The binder covered a helical surface of FliS, a flagellar secretion chaperone from Bacillota, where leucines and aromatic side chains lay among polar and acidic ones. It was a minibinder of 81 residues that met this surface with its second and third helices.

Target sequence: MRGNPYQQYKNTQIQTASQERLLIMLYEGAIKFTNQGKLAFEEEKYDNANELIKRAQDIVNELMISLDFNSGEVAGNLFALYEYIYHQLVQANIKKDTSILDEVTGLLTSLKETWVQALTSTKMQSKGEMGV

Starting binder: MEELLKEVKASGDEDSYLRIRAAYLLYLIIEQFIEIVAEEGGGSEEAEAAIRARRKKKADTAKILAALIEEWRRKQAEENQ

Predicted complex (target, then binder):
Amino acid sequence: MRGNPYQQYKNTQIQTASQERLLIMLYEGAIKFTNQGKLAFEEEKYDNANELIKRAQDIVNELMISLDFNSGEVAGNLFALYEYIYHQLVQANIKKDTSILDEVTGLLTSLKETWVQALTSTKMQSKGEMGV
Amino acid sequence: MEELLKEVKASGDEDSYLRIRAAYLLYLIIEQFIEIVAEEGGGSEEAEAAIRARRKKKADTAKILAALIEEWRRKQAEENQ
Repeated sequence: MRGNPYQQYKNTQIQTASQERLLIMLYEGAIKFTNQGKLAFEEEKYDNANELIKRAQDIVNELMISLDFNSGEVAGNLFALYEYIYHQLVQANIKKDTSILDEVTGLLTSLKETWVQALTSTKMQSKGEMGV
Repeated sequence: MEELLKEVKASGDEDSYLRIRAAYLLYLIIEQFIEIVAEEGGGSEEAEAAIRARRKKKADTAKILAALIEEWRRKQAEENQ
């Protein structure tokens, strides 16, 4: 985002939308790898599950290092929640506990939905239109 | 809530502490997004709809938080018997 998603009220600000879309894709990737890791645990394919959960950990780490702490308390709370998610992914792998993976996907889904609603509201507002 | 989290941590039930803390963090994040939308929205119908949706998510998260706290309190009461 070039500092403000409202700079252009047109859809021609594809670069800004692409950055926000990339964030959502990171959440979706983390959820995907976590779910695939869960399935691998259920099939007792522990080496495969470990690798898939590690991929989810890498995405969560990318979310953590991408935070802009100049955005106030939101960044701090997000970082702390990402730390918890990272910790839980490590614990799920150690304990081979798929219930922890279910908790992780629930948290990531809630965060993704919170971002999606924010992006939708911002785009509609910056366009000055009600897209139906 | 900070005082409750200290009490839960002091009880030695690390799992309850981390889960309650995570639910509380999510609650705070949703509340912070409500504030952002309200500041940027300027009272439009779209902004008001987004705020209502987030308030619902905040309420749902509060129910999860309350359930986690109640589960921990029940465990504490059983340990005292």

All structures and binding effects here were computed, and however plausible they seem, none was measured. Each mutant was made from the baseline, the best design up to that point, and compared with it. Changed residues were always the binder's, and those they touched were the target's.

The first mutant had tyrosine in place of Leu26, which had rested against Leu81, Ser110 and Leu111. The change was computed to be strongly unfavorable. No reliable pose emerged, but a large ring may not have fitted this mostly nonpolar site.

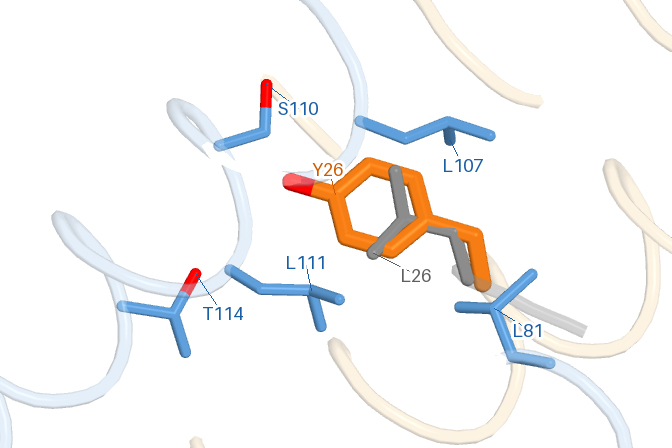
Tyrosine in place of Leu26 near Leu81, Ser110 and Leu111, with the old side chain gray, the new one orange and target residues blue. The close-ups each come from a single predicted structure, whose polar contacts are dashed; the text goes by what most predictions agree on, which may be fewer bonds.

Leucine in place of Gln32 came with tyrosine in place of Arg54. The glutamine had hydrogen-bonded to Glu73 and Asn77 and touched Val74; the arginine had bonded to the Thr114 backbone and lain against Gln117 and Ala118. Together they were computed to be unfavorable. The pose was uncertain, and neither change could be blamed alone.

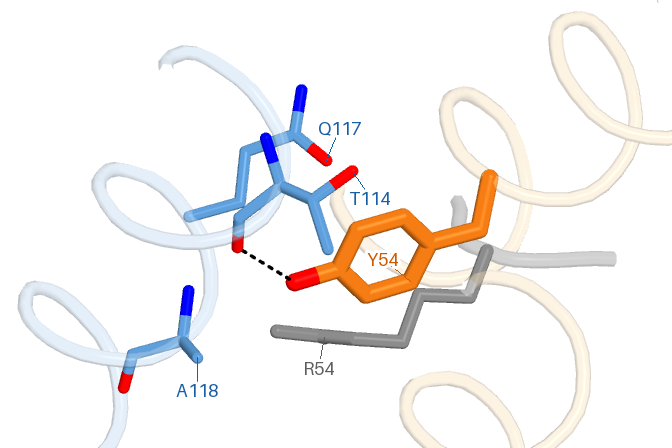
Tyrosine in place of Arg54, with Thr114, Gln117 and Ala118.

Another mutant put leucine in place of both Ile29, which had contacted Asn77, Leu78, Leu81 and Leu111, and Phe33, which had covered Thr114, Trp115 and Ala118. The computed effect was unfavorable. Leu29 reached only Trp115, Leu33 lost Ala118, and the binder's Leu26 left Ser110 and Leu111. Although its Arg19 gained a salt bridge to Glu103, the hydrophobic center apparently fitted less well.

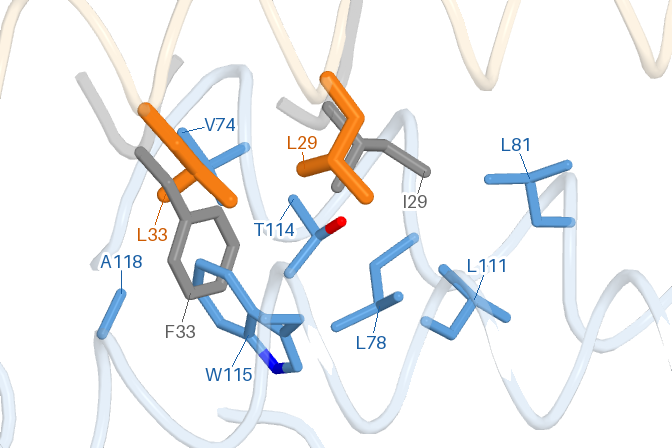
Leucine in place of Ile29 and Phe33, near Leu78, Leu111 and Trp115.

Methionine in place of Arg19, on the second helix, replaced a residue that only grazed Tyr84 and Glu103. This was computed to be unfavorable and gave no dependable pose. Losing a positive charge near the glutamate may have mattered.

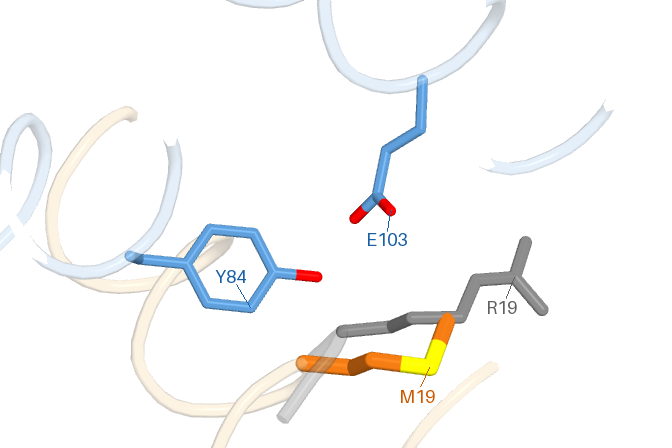
Methionine in place of Arg19, with Tyr84 and Glu103.

Histidine went in place of Ala23, a second-helix residue without lasting target contact. The change was computed to be favorable, and this mutant became the baseline. His23 lay against Glu103 and Leu107, while the binder's Arg19 formed a salt bridge with Glu103. The polar ring probably filled space that alanine could not reach.

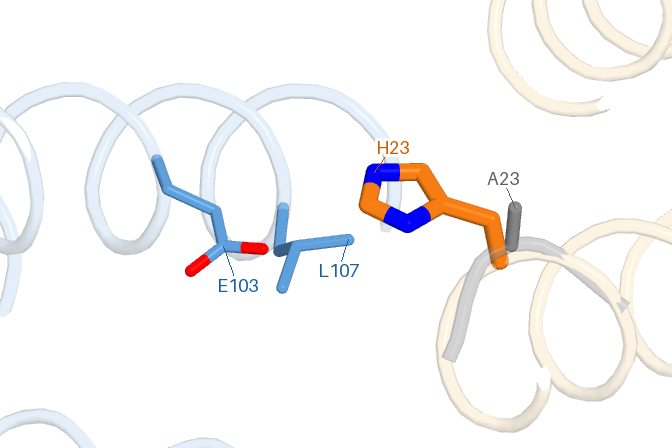
Histidine in place of Ala23, with Glu103 and Leu107.

Arginine was then put in place of both Glu39, which had no steady contact, and Lys57, whose third-helix side chain had packed and paired charges with Glu113. Computed to be favorable, both changes were carried forward. Arg39 stayed clear of the target, Arg57 touched Glu113 without a salt bridge, and the binder's Glu40 lost a backbone hydrogen bond to Gln125. These contacts did not explain the gain.

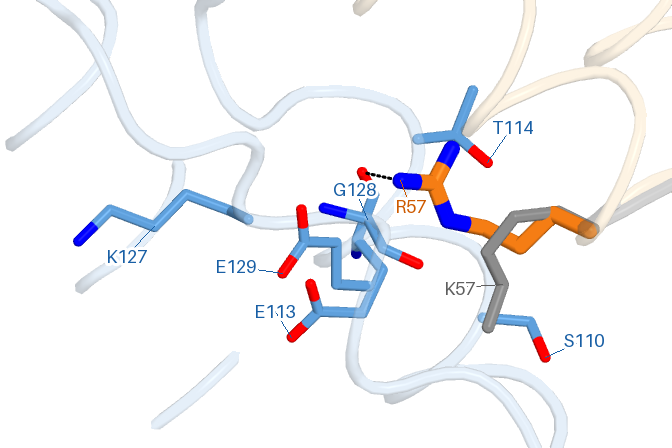
Arginine in place of Lys57 near Glu113 and Thr114, with the old binder laid onto the new pose.

Arginine in place of Leu18 altered a contact with Tyr84. It was computed to be roughly neutral and was not kept. Arg18 touched both Tyr84 and His87, so its long chain may simply have stood in for the leucine.

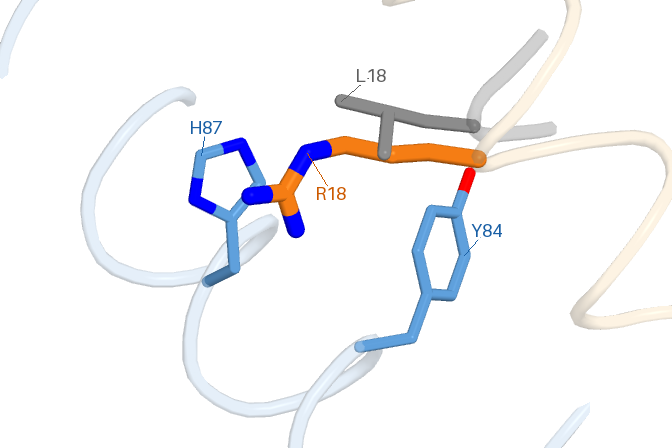
Arginine in place of Leu18, with Tyr84 and His87.

Isoleucine in place of Arg19 changed the residue now salt-bridged to Glu103. The result was computed to be strongly unfavorable. Ile19 hardly reached Tyr84 or Glu103, and a short, uncharged side chain could not replace the ion pair.

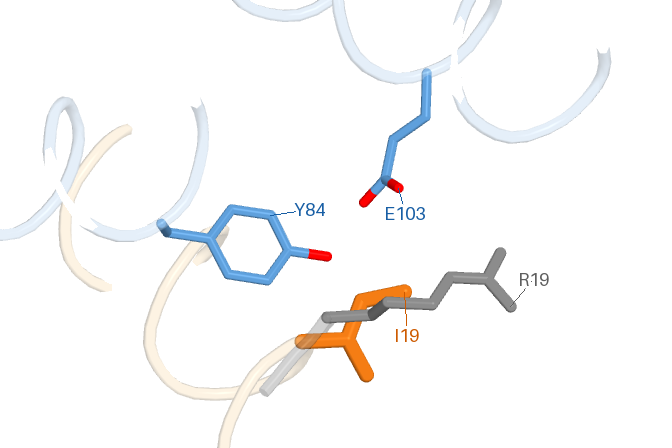
Isoleucine in place of Arg19, with Tyr84 and Glu103.

Tyrosine was also tried in place of Arg19, the partner of Glu103. This too was computed to be strongly unfavorable. Tyr19 did lie against the glutamate, and the binder's Arg57 gained a hydrogen bond to Ser110 and a salt bridge to Glu113. Every uncharged replacement at position 19 had done worse, suggesting that charge mattered more than contact alone.

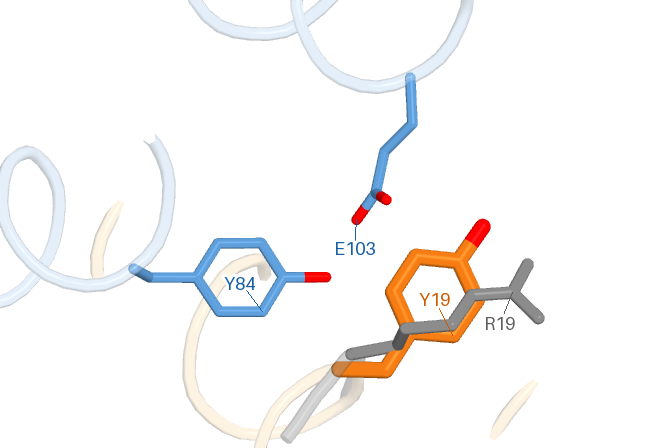
Tyrosine in place of Arg19, with Tyr84 and Glu103.

With arginine in place of Leu26, the next mutant revisited the contact with Leu81, Ser110 and Leu111. Its computed effect was strongly unfavorable. Arg26 hydrogen-bonded to Ser110 but lost both leucines, and the binder's Leu25 left Leu81, while its Arg57 traded packing for a salt bridge with Glu113. Like tyrosine, arginine was probably too large and polar here.

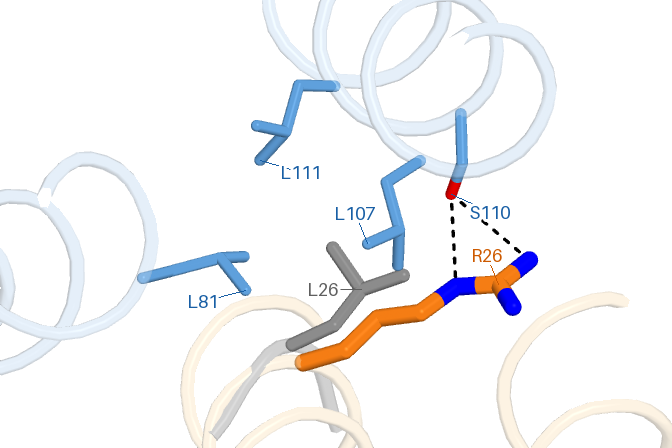
Arginine in place of Leu26, with Leu81, Ser110 and Leu111.

Arginine went in place of Gln32, which in this baseline touched Glu73 and Val74 and hydrogen-bonded to Asn77. It was computed to be unfavorable. Arg32 kept Val74 and formed a salt bridge with Glu129, and the binder's Arg57 formed one with Glu113. Those gains apparently did not make up for losing the bond to Asn77.

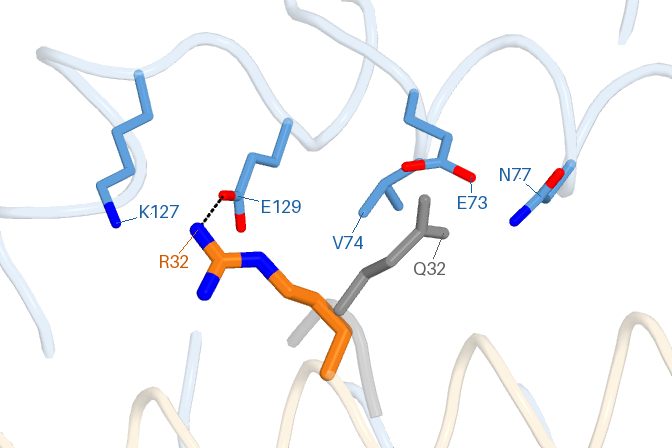
Arginine in place of Gln32, with Val74, Asn77 and Glu129.

Two third-helix changes followed: valine in place of Ala53, which had no regular contact, and tyrosine in place of Arg57, which lay against Glu113. The pair was computed to be unfavorable. Val53 reached Gln117, Tyr57 stayed on Glu113, and the binder's Arg54 bonded to the Gln117 backbone in a shifted pose. The shift or the lost charge may have been responsible.

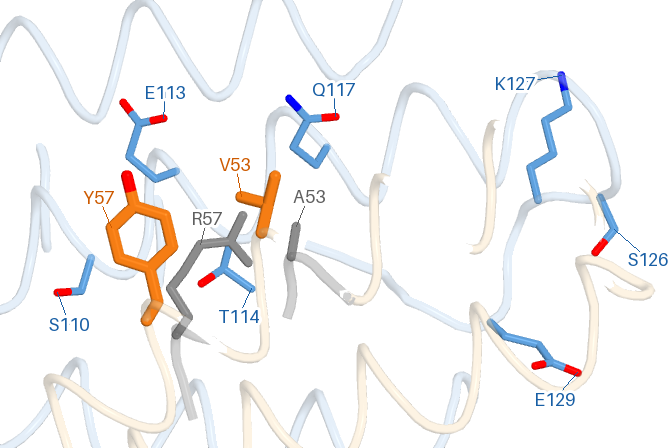
Valine in place of Ala53 and tyrosine in place of Arg57, near Glu113 and Gln117.

Serine in place of Ile36 changed a second-helix residue that just brushed Val74. The computed outcome was unfavorable. Ser36 made no steady contact; perhaps the isoleucine had sheltered the interface edge or supported the helix better.

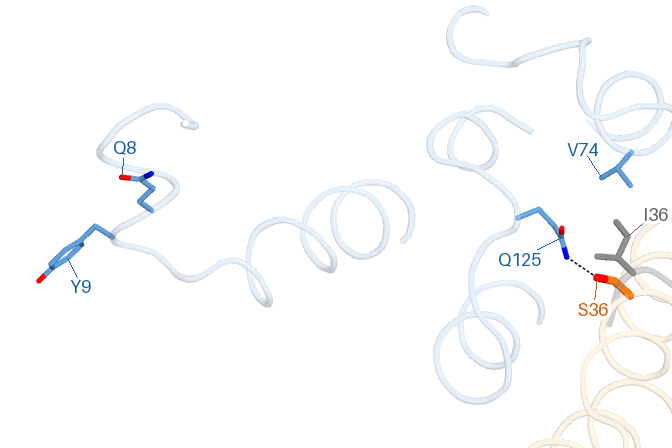
Serine in place of Ile36, with Val74 and Gln125.

Tryptophan in place of Leu18, the neighbor of Tyr84, was combined with arginine in place of Ala53, which lacked a steady partner. This mutant was computed to be unfavorable. Trp18 stayed on Tyr84, and Arg53 packed and hydrogen-bonded with Gln117, so the contacts left the decline unexplained.

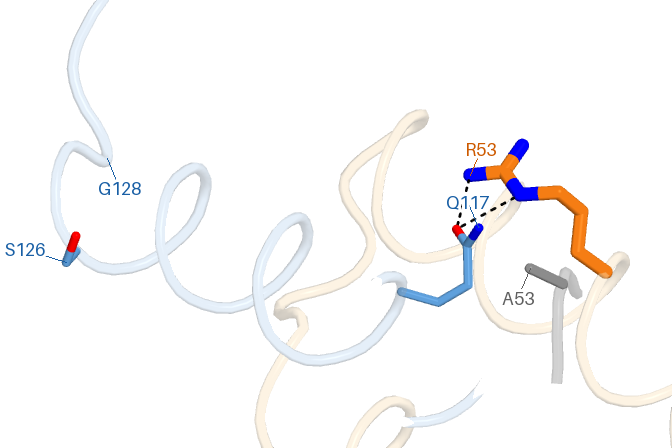
Arginine in place of Ala53, with Gln117.

Methionine in place of Ala22, which sat against Tyr84, accompanied histidine in place of Asp60, a third-helix residue without sustained contact. The combination was computed to be strongly unfavorable, with no trustworthy pose. Methionine may have crowded the tyrosine, though it was never tested alone.

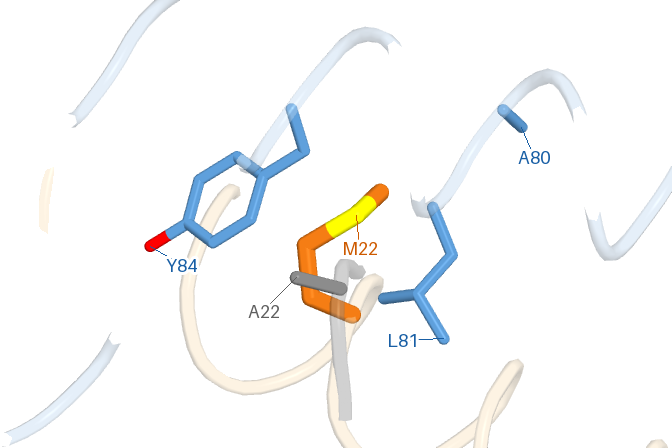
Methionine in place of Ala22, with Ala80, Leu81 and Tyr84.

Leucine was put in place of Arg54, the residue hydrogen-bonded to the Thr114 backbone. This was computed to be strongly favorable and was kept. Leu54 nestled against Thr114 and Gln117, and the binder's Ala53 now reached Gln117 too. A compact nonpolar side chain probably let the third helix sit more snugly. The earlier tyrosine was bulkier and had come with another change, so it was no clean comparison.

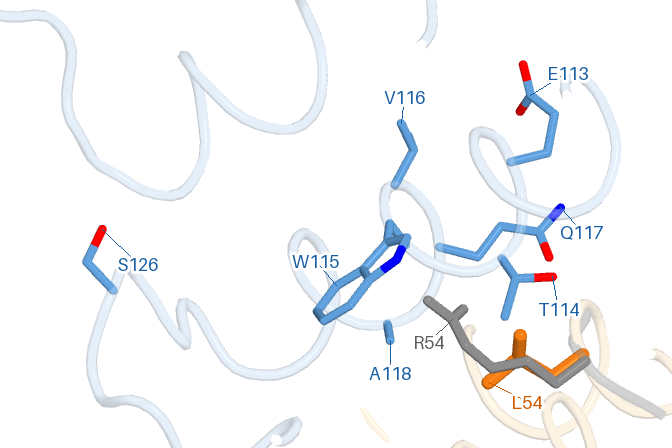
Leucine in place of Arg54, with Thr114, Gln117 and Ala118.

That mutant was the best overall, carrying His23, Arg39, Leu54 and Arg57. It was computed to be far more favorable than the starting binder, with a confidently predicted interface.

Final binder: MEELLKEVKASGDEDSYLRIRAHYLLYLIIEQFIEIVAREGGGSEEAEAAIRALRKRKADTAKILAALIEEWRRKQAEENQ

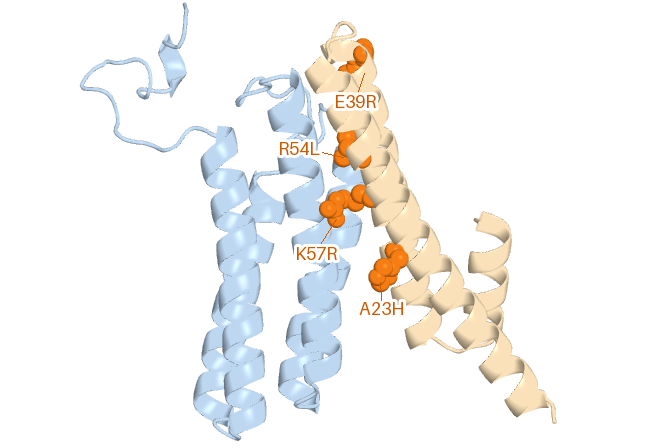
The final complex, with the target pale blue, the binder pale orange and side chains differing from the start as orange spheres.

The predictions favored a closely fitted hydrophobic center, with the binder's Leu25, Leu26, Ile29 and Phe33 covering the target's Leu78, Leu81, Leu111 and Trp115. Around it, they favored a positive charge at binder position 19 and histidine at 23 for Glu103, glutamine at 32 for Asn77, isoleucine over serine at 36, and leucine at 54 for Thr114 and Gln117. Arginine at 57, beside Glu113, was supported only together with Arg39. Against the target's Tyr84, position 18 tolerated leucine or arginine, while alanine remained the safer choice at 22. The predictions argued against large polar side chains at 26, uncharged ones at 19, leucines at both 29 and 33, and giving up an existing close fit merely to add a hydrogen bond or salt bridge.